Client: My target is a hemerythrin domain-containing protein from Chitinophagaceae, possibly just one domain of it: MKRDEAIAPLSREHHSTLILAQLLKLHAPVYNGLPASVADKITYAREQFNSTIQHHFQQEENMLELTKGINTEMDTLAGEIKNEHRQLTALFNSLDTAADPEKTMDTLANMLQDHIRKEERVLFPLLQQHCTEDQLQQVHKLLH

The starting design is a 79-residue minibinder: QEERELSEGELQFIRNVVRSHVDTFYVDEDEAEEFGEELFEKLVEVLKIKNVPVNMEELAELIEEIMEELEEEREEEQQ

Predicted structure:
């Protein structure tokens, strides 16, 4: 499915986040030049969260506010997305103090992957289908 | 500057990334070539940023192979 240009910046950011998710999975294969140790993976994950992912979540929530009220299905989904952002943020913030950091990283990886899949396969198509041209123009201004 | 062959582990990591992308974005057959090009560019960007030598021809062939395998899986699921 082709992504509307208004939303495309969010989809482009999903590529690096999916790569992070693969890196954090339990038994992830080693790629030379990417973090391999638990400690290095935690440092990398927190750097990605602080530099990019936190802002990405905020931009998505800003978009969801601009498109609020189209219908009940989309408003319910927006609530789910926002809740998932809170859960993911808590997981990222817990990595330094986790009792079982490999398990915590794997949980974060799977949740990130499922979250992004929901956005790409459910949320974004619904936005493209139901947003007016004026709403998409507002989203374009927000994300560009 | 030297290009190197990717290890078995490195190839498996790339395969895992490609599969997760195809599963996430749900690529139509009509869009598969454009999607493969975009994914290739992102993989090069991310891997290059970490200063890891990458065999570009080998990577492109791997992406194409995985896209073909997923297409075959879709056809088999119709049975």
């Amino acid at each position: 499915m082709k992504r509307d240009e208004a939303i495309a910046p969010l989809s482009r950011e999903h590529h690096s986040t999916l790569i992070l998710a693969q890196l954090l999975k339990l038994h992830a294969p080693v790629y030379n030049g990417l973090p391999a140790s638990v400690a290095d993976k935690i440092t990398y994950a927190r750097e990605q969260f602080n530099s990019t992912i936190q802002h990405h979540f905020q931009q998505e929530e800003n978009m969801l506010e601009l498109t609020k009220g189209i219908n009940t299905e989309m408003d319910t989904l927006a609530g789910e997305i926002k809740n998932e952002h809170r859960q993911l943020t808590a997981l990222f913030n817990s990595l330094d103090t986790a009792a079982d950091p490999e398990k915590t990283m794997d949980t974060l990886a799977n949740m990130l992957q499922d979250h992004i899949r929901k956005e790409e396969r459910v949320l974004f198509p619904l936005l493209q289908q139901h947003c007016t041209e004026d709403q998409l123009q507002q989203v374009h201004k927000l994300l560009h | 500057q030297e290009e190197r062959e990717l290890s078995e582990g490195e190839l498996q990591f790339i395969r895992n990334v490609v599969r997760s992308h195809v599963d996430t974005f749900y690529v139509d057959e009509d869009e598969a070539e454009e999607f493969g090009e975009e994914l290739f560019e992102k993989l090069v960007e991310v891997l290059k940023i970490k200063n890891v030598p990458v065999n570009m021809e080998e990577l492109a062939e791997l992406i194409e192979e995985i896209m073909e395998e997923l297409e075959e899986e879709r056809e088999e699921e119709q049975q």

How does it sit?

Consultant: All structures and binding effects here are computed; none is measured. Binder helix 1 runs from target Y31, which F13 touches, past L18 to R117 and E120, where T24 rests. Helix 2 lies alongside, reaching target M1, H15, I19 and Y44.

Client: Binder L6 touches target Y31, and F25 touches target H15 and E120. What would you anticipate from L6A with F25P?

Consultant: A predicted decline. A6 has no steady contact, P25 only grazes target E120 and R121, and binder Y26 leaves R121. Both mutations remove hydrophobic surface, and proline may also disturb the end of the helix.

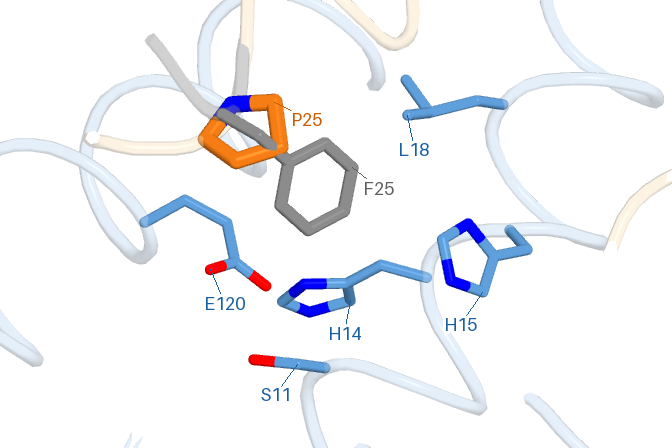
F25P near target H15 and E120, with the old side chain gray, the new one orange and target residues blue. The close-ups each come from a single predicted structure, whose polar contacts are dashed; only those that persist from model to model count as bonds in the text.

Client: Binder T24 meets target L18, I116, R117 and E120, while K42 meets target H15. Up, down or flat for T24I with K42A?

Consultant: Up, by prediction, making this the incumbent. I24 keeps those neighbors and adds target Q113. A42 still touches H15, which gains contacts with binder H21, F35 and E38. Isoleucine plausibly suits the hydrophobic L18 and I116, while alanine may make room around H15; either could be responsible.

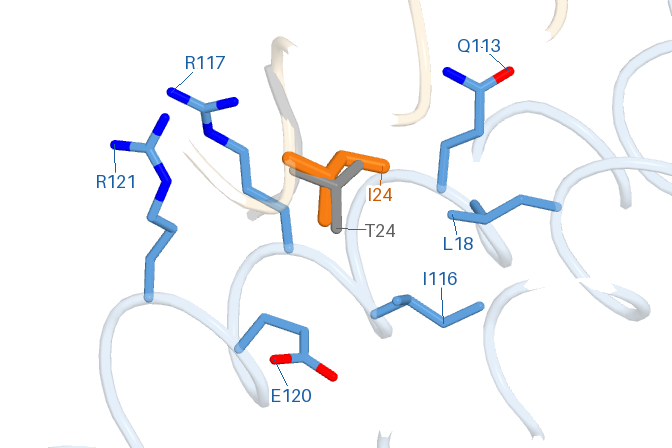
T24I among target L18, Q113, I116 and R117.

Client: Binder E10 hydrogen-bonds to target N32 and touches Y31, Q12 touches target P29, and I24 sits as described. True or false: E10H, Q12M and I24K together cost binding.

Consultant: True, the predicted loss is large. H10 keeps only the bond to N32's backbone, M12 stays on P29, and K24 loses target I116 and E120. Lysine's charge may be unwelcome beside target R117, though it isn't tested alone.

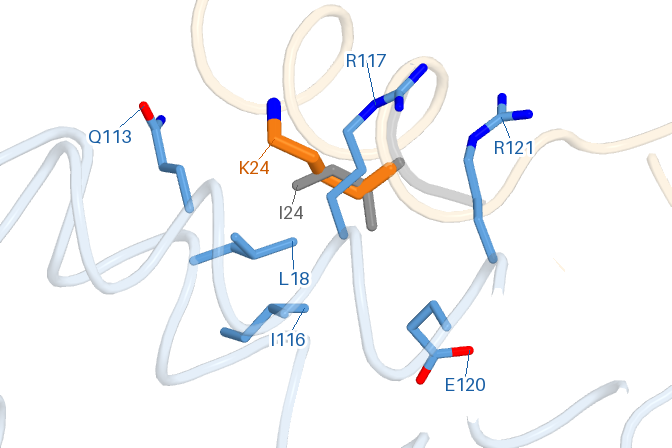
I24K near target L18, R117 and R121.

Client: Binder L43 contacts target I19, and V52 contacts target Y31 and G33. Do L43I and V52I make a better binder?

Consultant: No, a worse one in the prediction. I43 hardly reaches I19, I52 trades Y31 for target L34, and some contacts with target H15 vanish. Shape seems to matter even among similar hydrophobic residues.

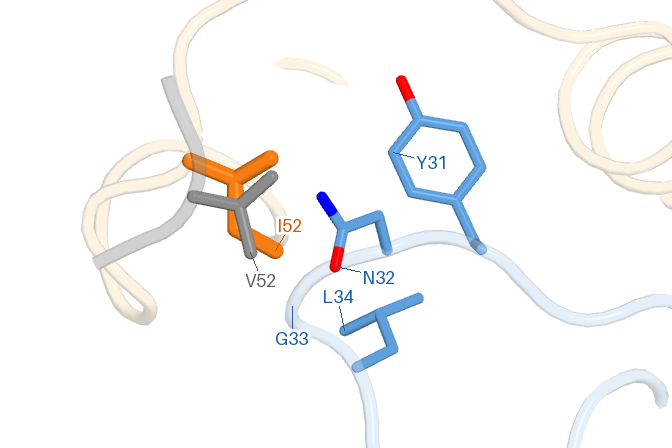
V52I beside target Y31, G33 and L34.

Client: Binder F35 rests against target H15, and K50 against target L34, P35 and Y44. Would F35N with K50Y outcompete the incumbent?

Consultant: No, it is expected to lose. N35 only skims H15, and binder E38's hydrogen bond there disappears. Y50 gains target L23 and A36 but leaves Y44. Uncovering H15 or Y44 could explain it.

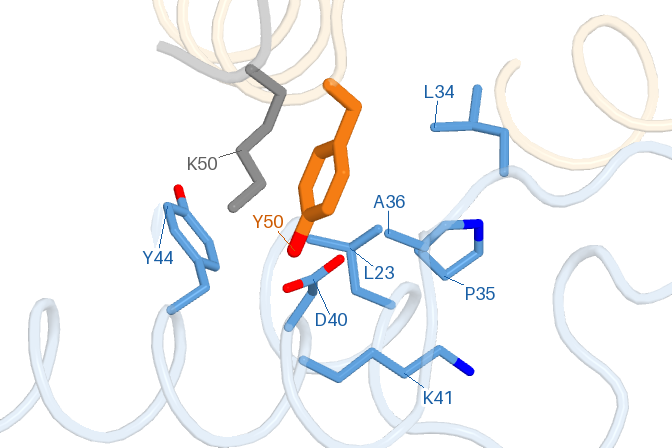
K50Y near target L34, P35 and Y44, with the old binder laid onto the new pose.

Client: Binder E10 bonds to target N32, F13 lies among target Q22, L23, Y31 and L34, and V46 touches target I19. What happens with E10R, F13M and V46I?

Consultant: Predicted binding falls sharply. R10 loses N32, and M13 reaches target P29 but gives up L23 and L34, while I46 adds target S16. Lost hydrogen bonds and the missing ring probably outweigh the gains.

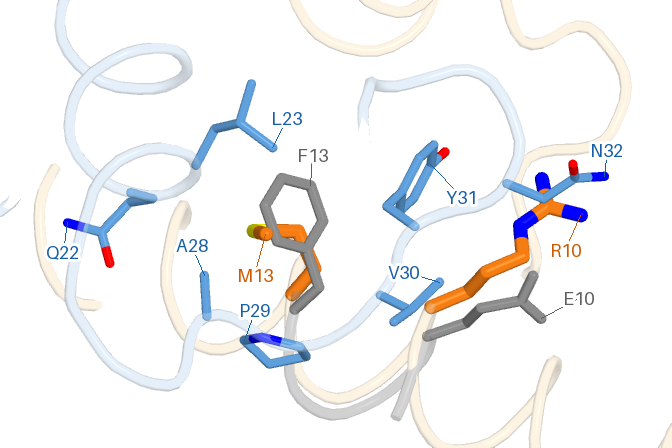
F13M and E10R near target L23, Y31 and N32.

Client: Binder H21 and E38 hydrogen-bond to target H15, and F25 touches H15 and E120. What would you expect from H21N, F25L and E38R?

Consultant: Essentially no predicted change, so the incumbent stays. N21 still bonds to H15, but L25 and R38 have no steady partners. The pose shifts, and binder F13 picks up target I19 and P29, perhaps compensating.

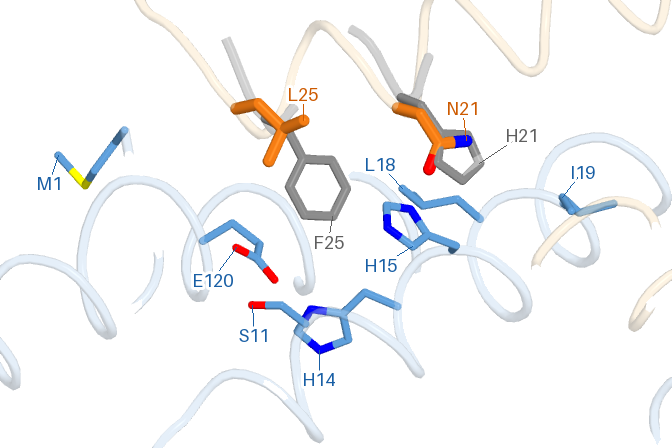
H21N and F25L near target H15, L18 and E120.

Client: Binder E10 holds target Y31 and N32, and Y26 leans on target R121. Up, down or flat for E10M with Y26W?

Consultant: Down, in the model. W26 keeps R121, but M10 moves to target L34, and binder I14 and L47 leave Y31. Methionine can't replace glutamate's hydrogen bonds, which may help position this target loop.

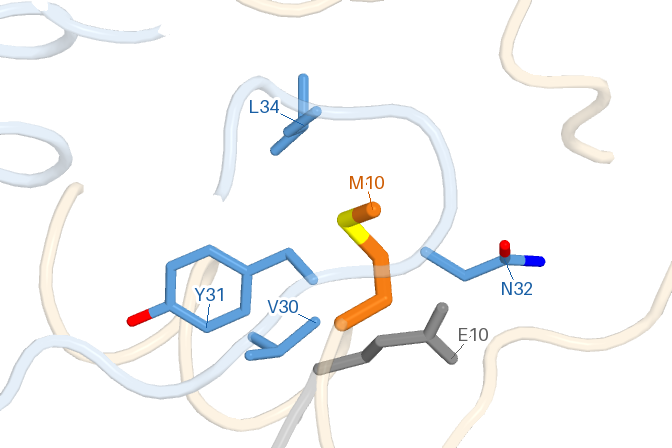
E10M beside target Y31, N32 and L34.

Client: Binder I49 has no steady contact, and K50 touches target L34, P35 and Y44. True or false: I49F with K50F costs binding.

Consultant: False; it gains predicted binding and becomes the incumbent. F49 reaches Y44, and F50 keeps all of lysine's partners. The rings plausibly cover this hydrophobic patch better. The earlier Y50 left Y44 and came with F35N, so it is no clean comparison.

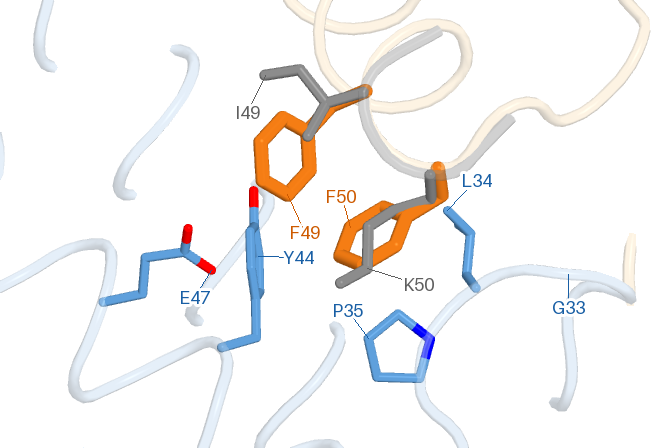
K50F and I49F near target L34, P35 and Y44.

Client: Binder V46 touches target I19, while E76, in helix 3, has no steady contact. Do V46F and E76A make a better binder?

Consultant: No, it is predicted to be about the same, and neither is kept. F46 adds target L34 and Y44, A76 remains out of contact, and binder F25 loses target L18. Perhaps binder F49 and F50 already cover that patch adequately.

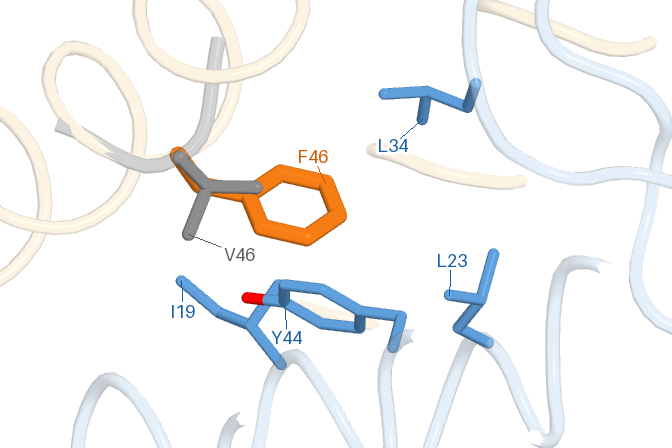
V46F among target I19, L34 and Y44.

Client: Binder E10 touches target Y31 and bonds to N32's backbone; I24 contacts target L18, Q113, I116, R117 and E120. Would E10S with I24E outcompete the incumbent?

Consultant: Plausibly not; they look evenly matched in the model, so the incumbent stands. S10 preserves those contacts and adds a backbone bond to target V30. E24 keeps only L18 and R117, but forms a salt bridge with R117. Charge pairing may offset lost hydrophobic contact, which fits the poor showing of the design with lysine here.

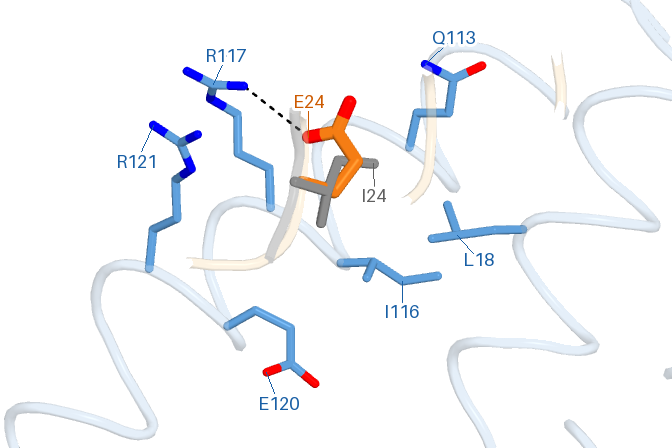
I24E near target L18 and R117.

Client: Binder H21 bonds to target H15 and touches L18, and E31 holds target M1 and K2. What happens with H21L and E31L?

Consultant: Computed binding drops steeply. L21 retains only L18, L31 has no steady partner, and the pose shifts, with binder I24 leaving target Q113 and I116. Losing polar attachments at both sites together is a likely cause.

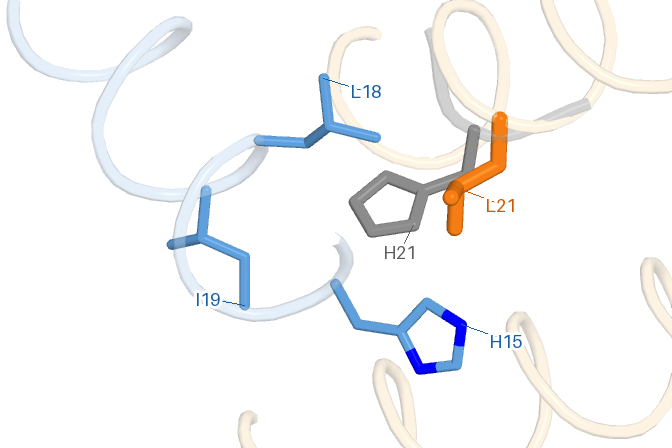
H21L near target H15 and L18.

Client: Binder S20 grazes target Q22, F25 touches target H15, L18 and E120, and F35 touches H15. What would you anticipate from S20L, F25M and F35A?

Consultant: A modelled decline. L20 reaches target L18 and Q113, and M25 adds target S11 and H14, but M25 leaves H15 and A35 scarcely meets it. Taking both rings off H15 may cost more than the new contacts repay.

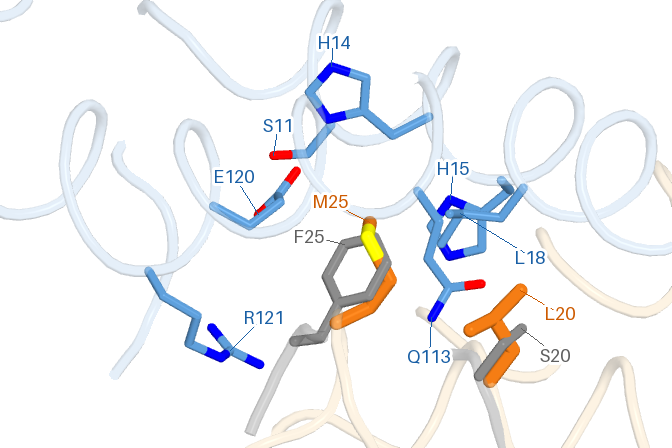
F25M and S20L near target H14, H15, L18 and Q113.

Client: Binder N16 brushes target Q22 and P29, H21 bonds to target H15, and D28 brushes target M1. Up, down or flat for N16D, H21S and D28E?

Consultant: Up, as predicted binding goes, and this is the new incumbent. The mutated residues' contacts don't explain it: D16 remains marginal, S21 only grazes target L18, and E28 has no steady partner. Elsewhere, binder S20 bonds to target Q22, I24's backbone bonds to R121, and F25 reaches H14. A smaller residue at 21 may let the helix settle. H21's bonds evidently aren't essential, which makes E31L a stronger suspect in the earlier drop.

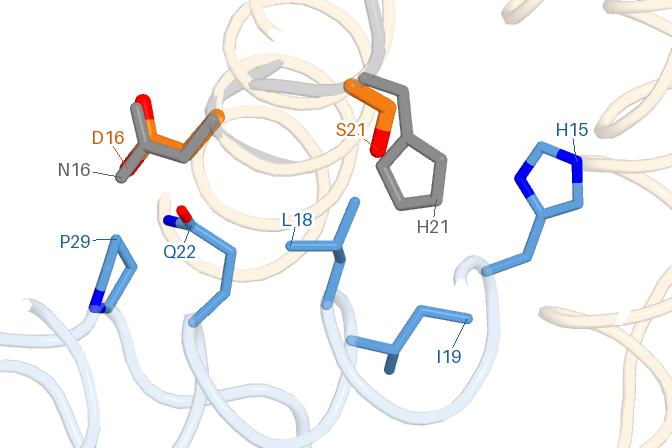
H21S and N16D near target H15, L18, Q22 and P29.

Client: Binder Y26 touches target R121, and F50 touches target L34, P35 and Y44. True or false: Y26D with F50I costs binding.

Consultant: True, predicted binding is lost. D26 gains a salt bridge to R121 and a backbone bond to target M1, but I50 keeps only P35, and binder E10 leaves target Y31 and N32. Isoleucine probably lacks the reach to span the patch.

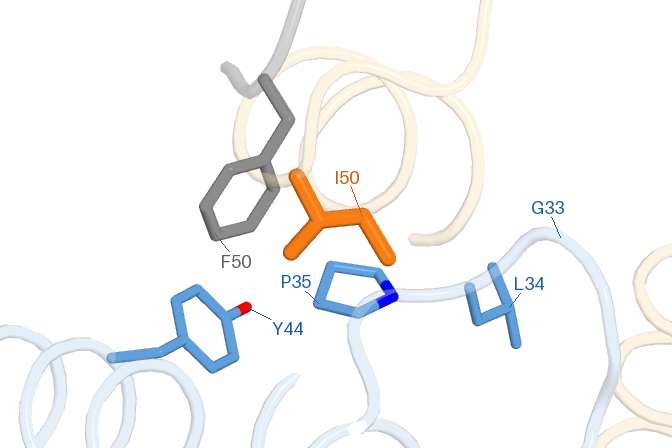
F50I near target L34, P35 and Y44.

Client: Binder F35 touches target H15; E38 bonds to H15 and touches target R12. Do F35S and E38Q make a better binder?

Consultant: No, a far worse one by prediction. Q38 keeps glutamate's contacts, but S35 hardly meets H15, and binder E10 loses target Y31 and N32. Every design replacing F35 fares worse, suggesting its ring matters, although it never changes alone. Losing the negative charge near R12 might contribute.

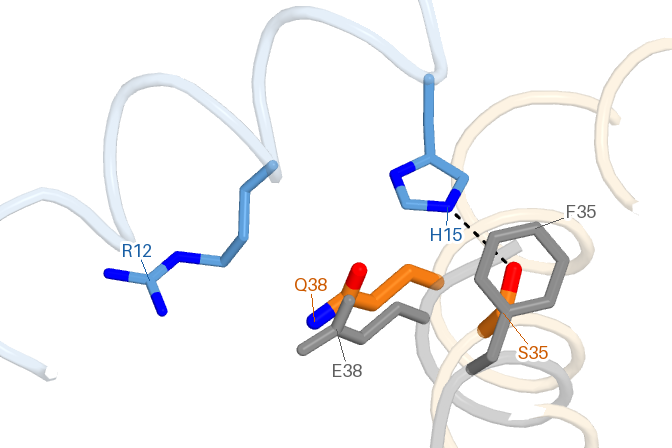
E38Q and F35S beside target R12 and H15.

Client: Which design is best overall?

Consultant: The incumbent, carrying T24I, K42A, I49F, K50F, N16D, H21S and D28E. It is predicted to bind far better than the start, with a confidently modelled interface: QEERELSEGELQFIRDVVRSSVDIFYVEEDEAEEFGEELFEALVEVLKFFNVPVNMEELAELIEEIMEELEEEREEEQQ

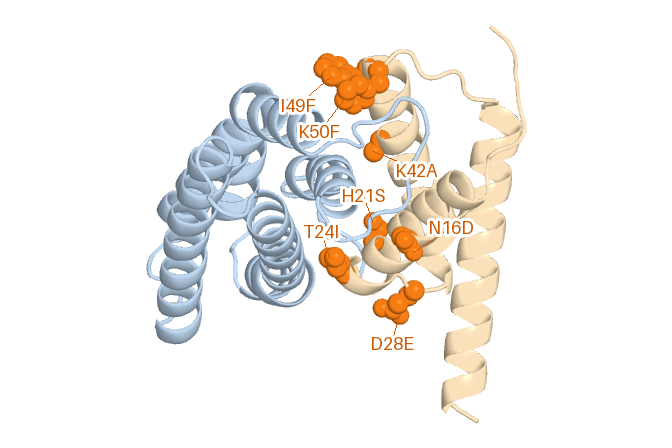
The final complex, with the target pale blue, the binder pale orange and side chains that differ from the start as orange spheres.

Client: What does this target want from a binder?

Consultant: The predictions favor aromatic cover on its exposed hydrophobic surfaces: binder F13 by target L23, Y31 and L34, F49 and F50 at Y44, and F35 at H15, with F25 nearby, though leucine is tolerated there in a shifted pose. Binder position 24 suits isoleucine against target L18 and I116, or glutamate paired with R117. Small residues work at binder 21 and 42.

Around these, the models favor polar attachments: binder glutamate or serine at 10 for target N32, E31 for the target's N-terminus, and D23 for target R117 and R121. They disfavor lysine at binder 24, proline at 25, small residues at 35 and isoleucine at 50. Since the mutations all come in groups, each single-position preference remains an inference.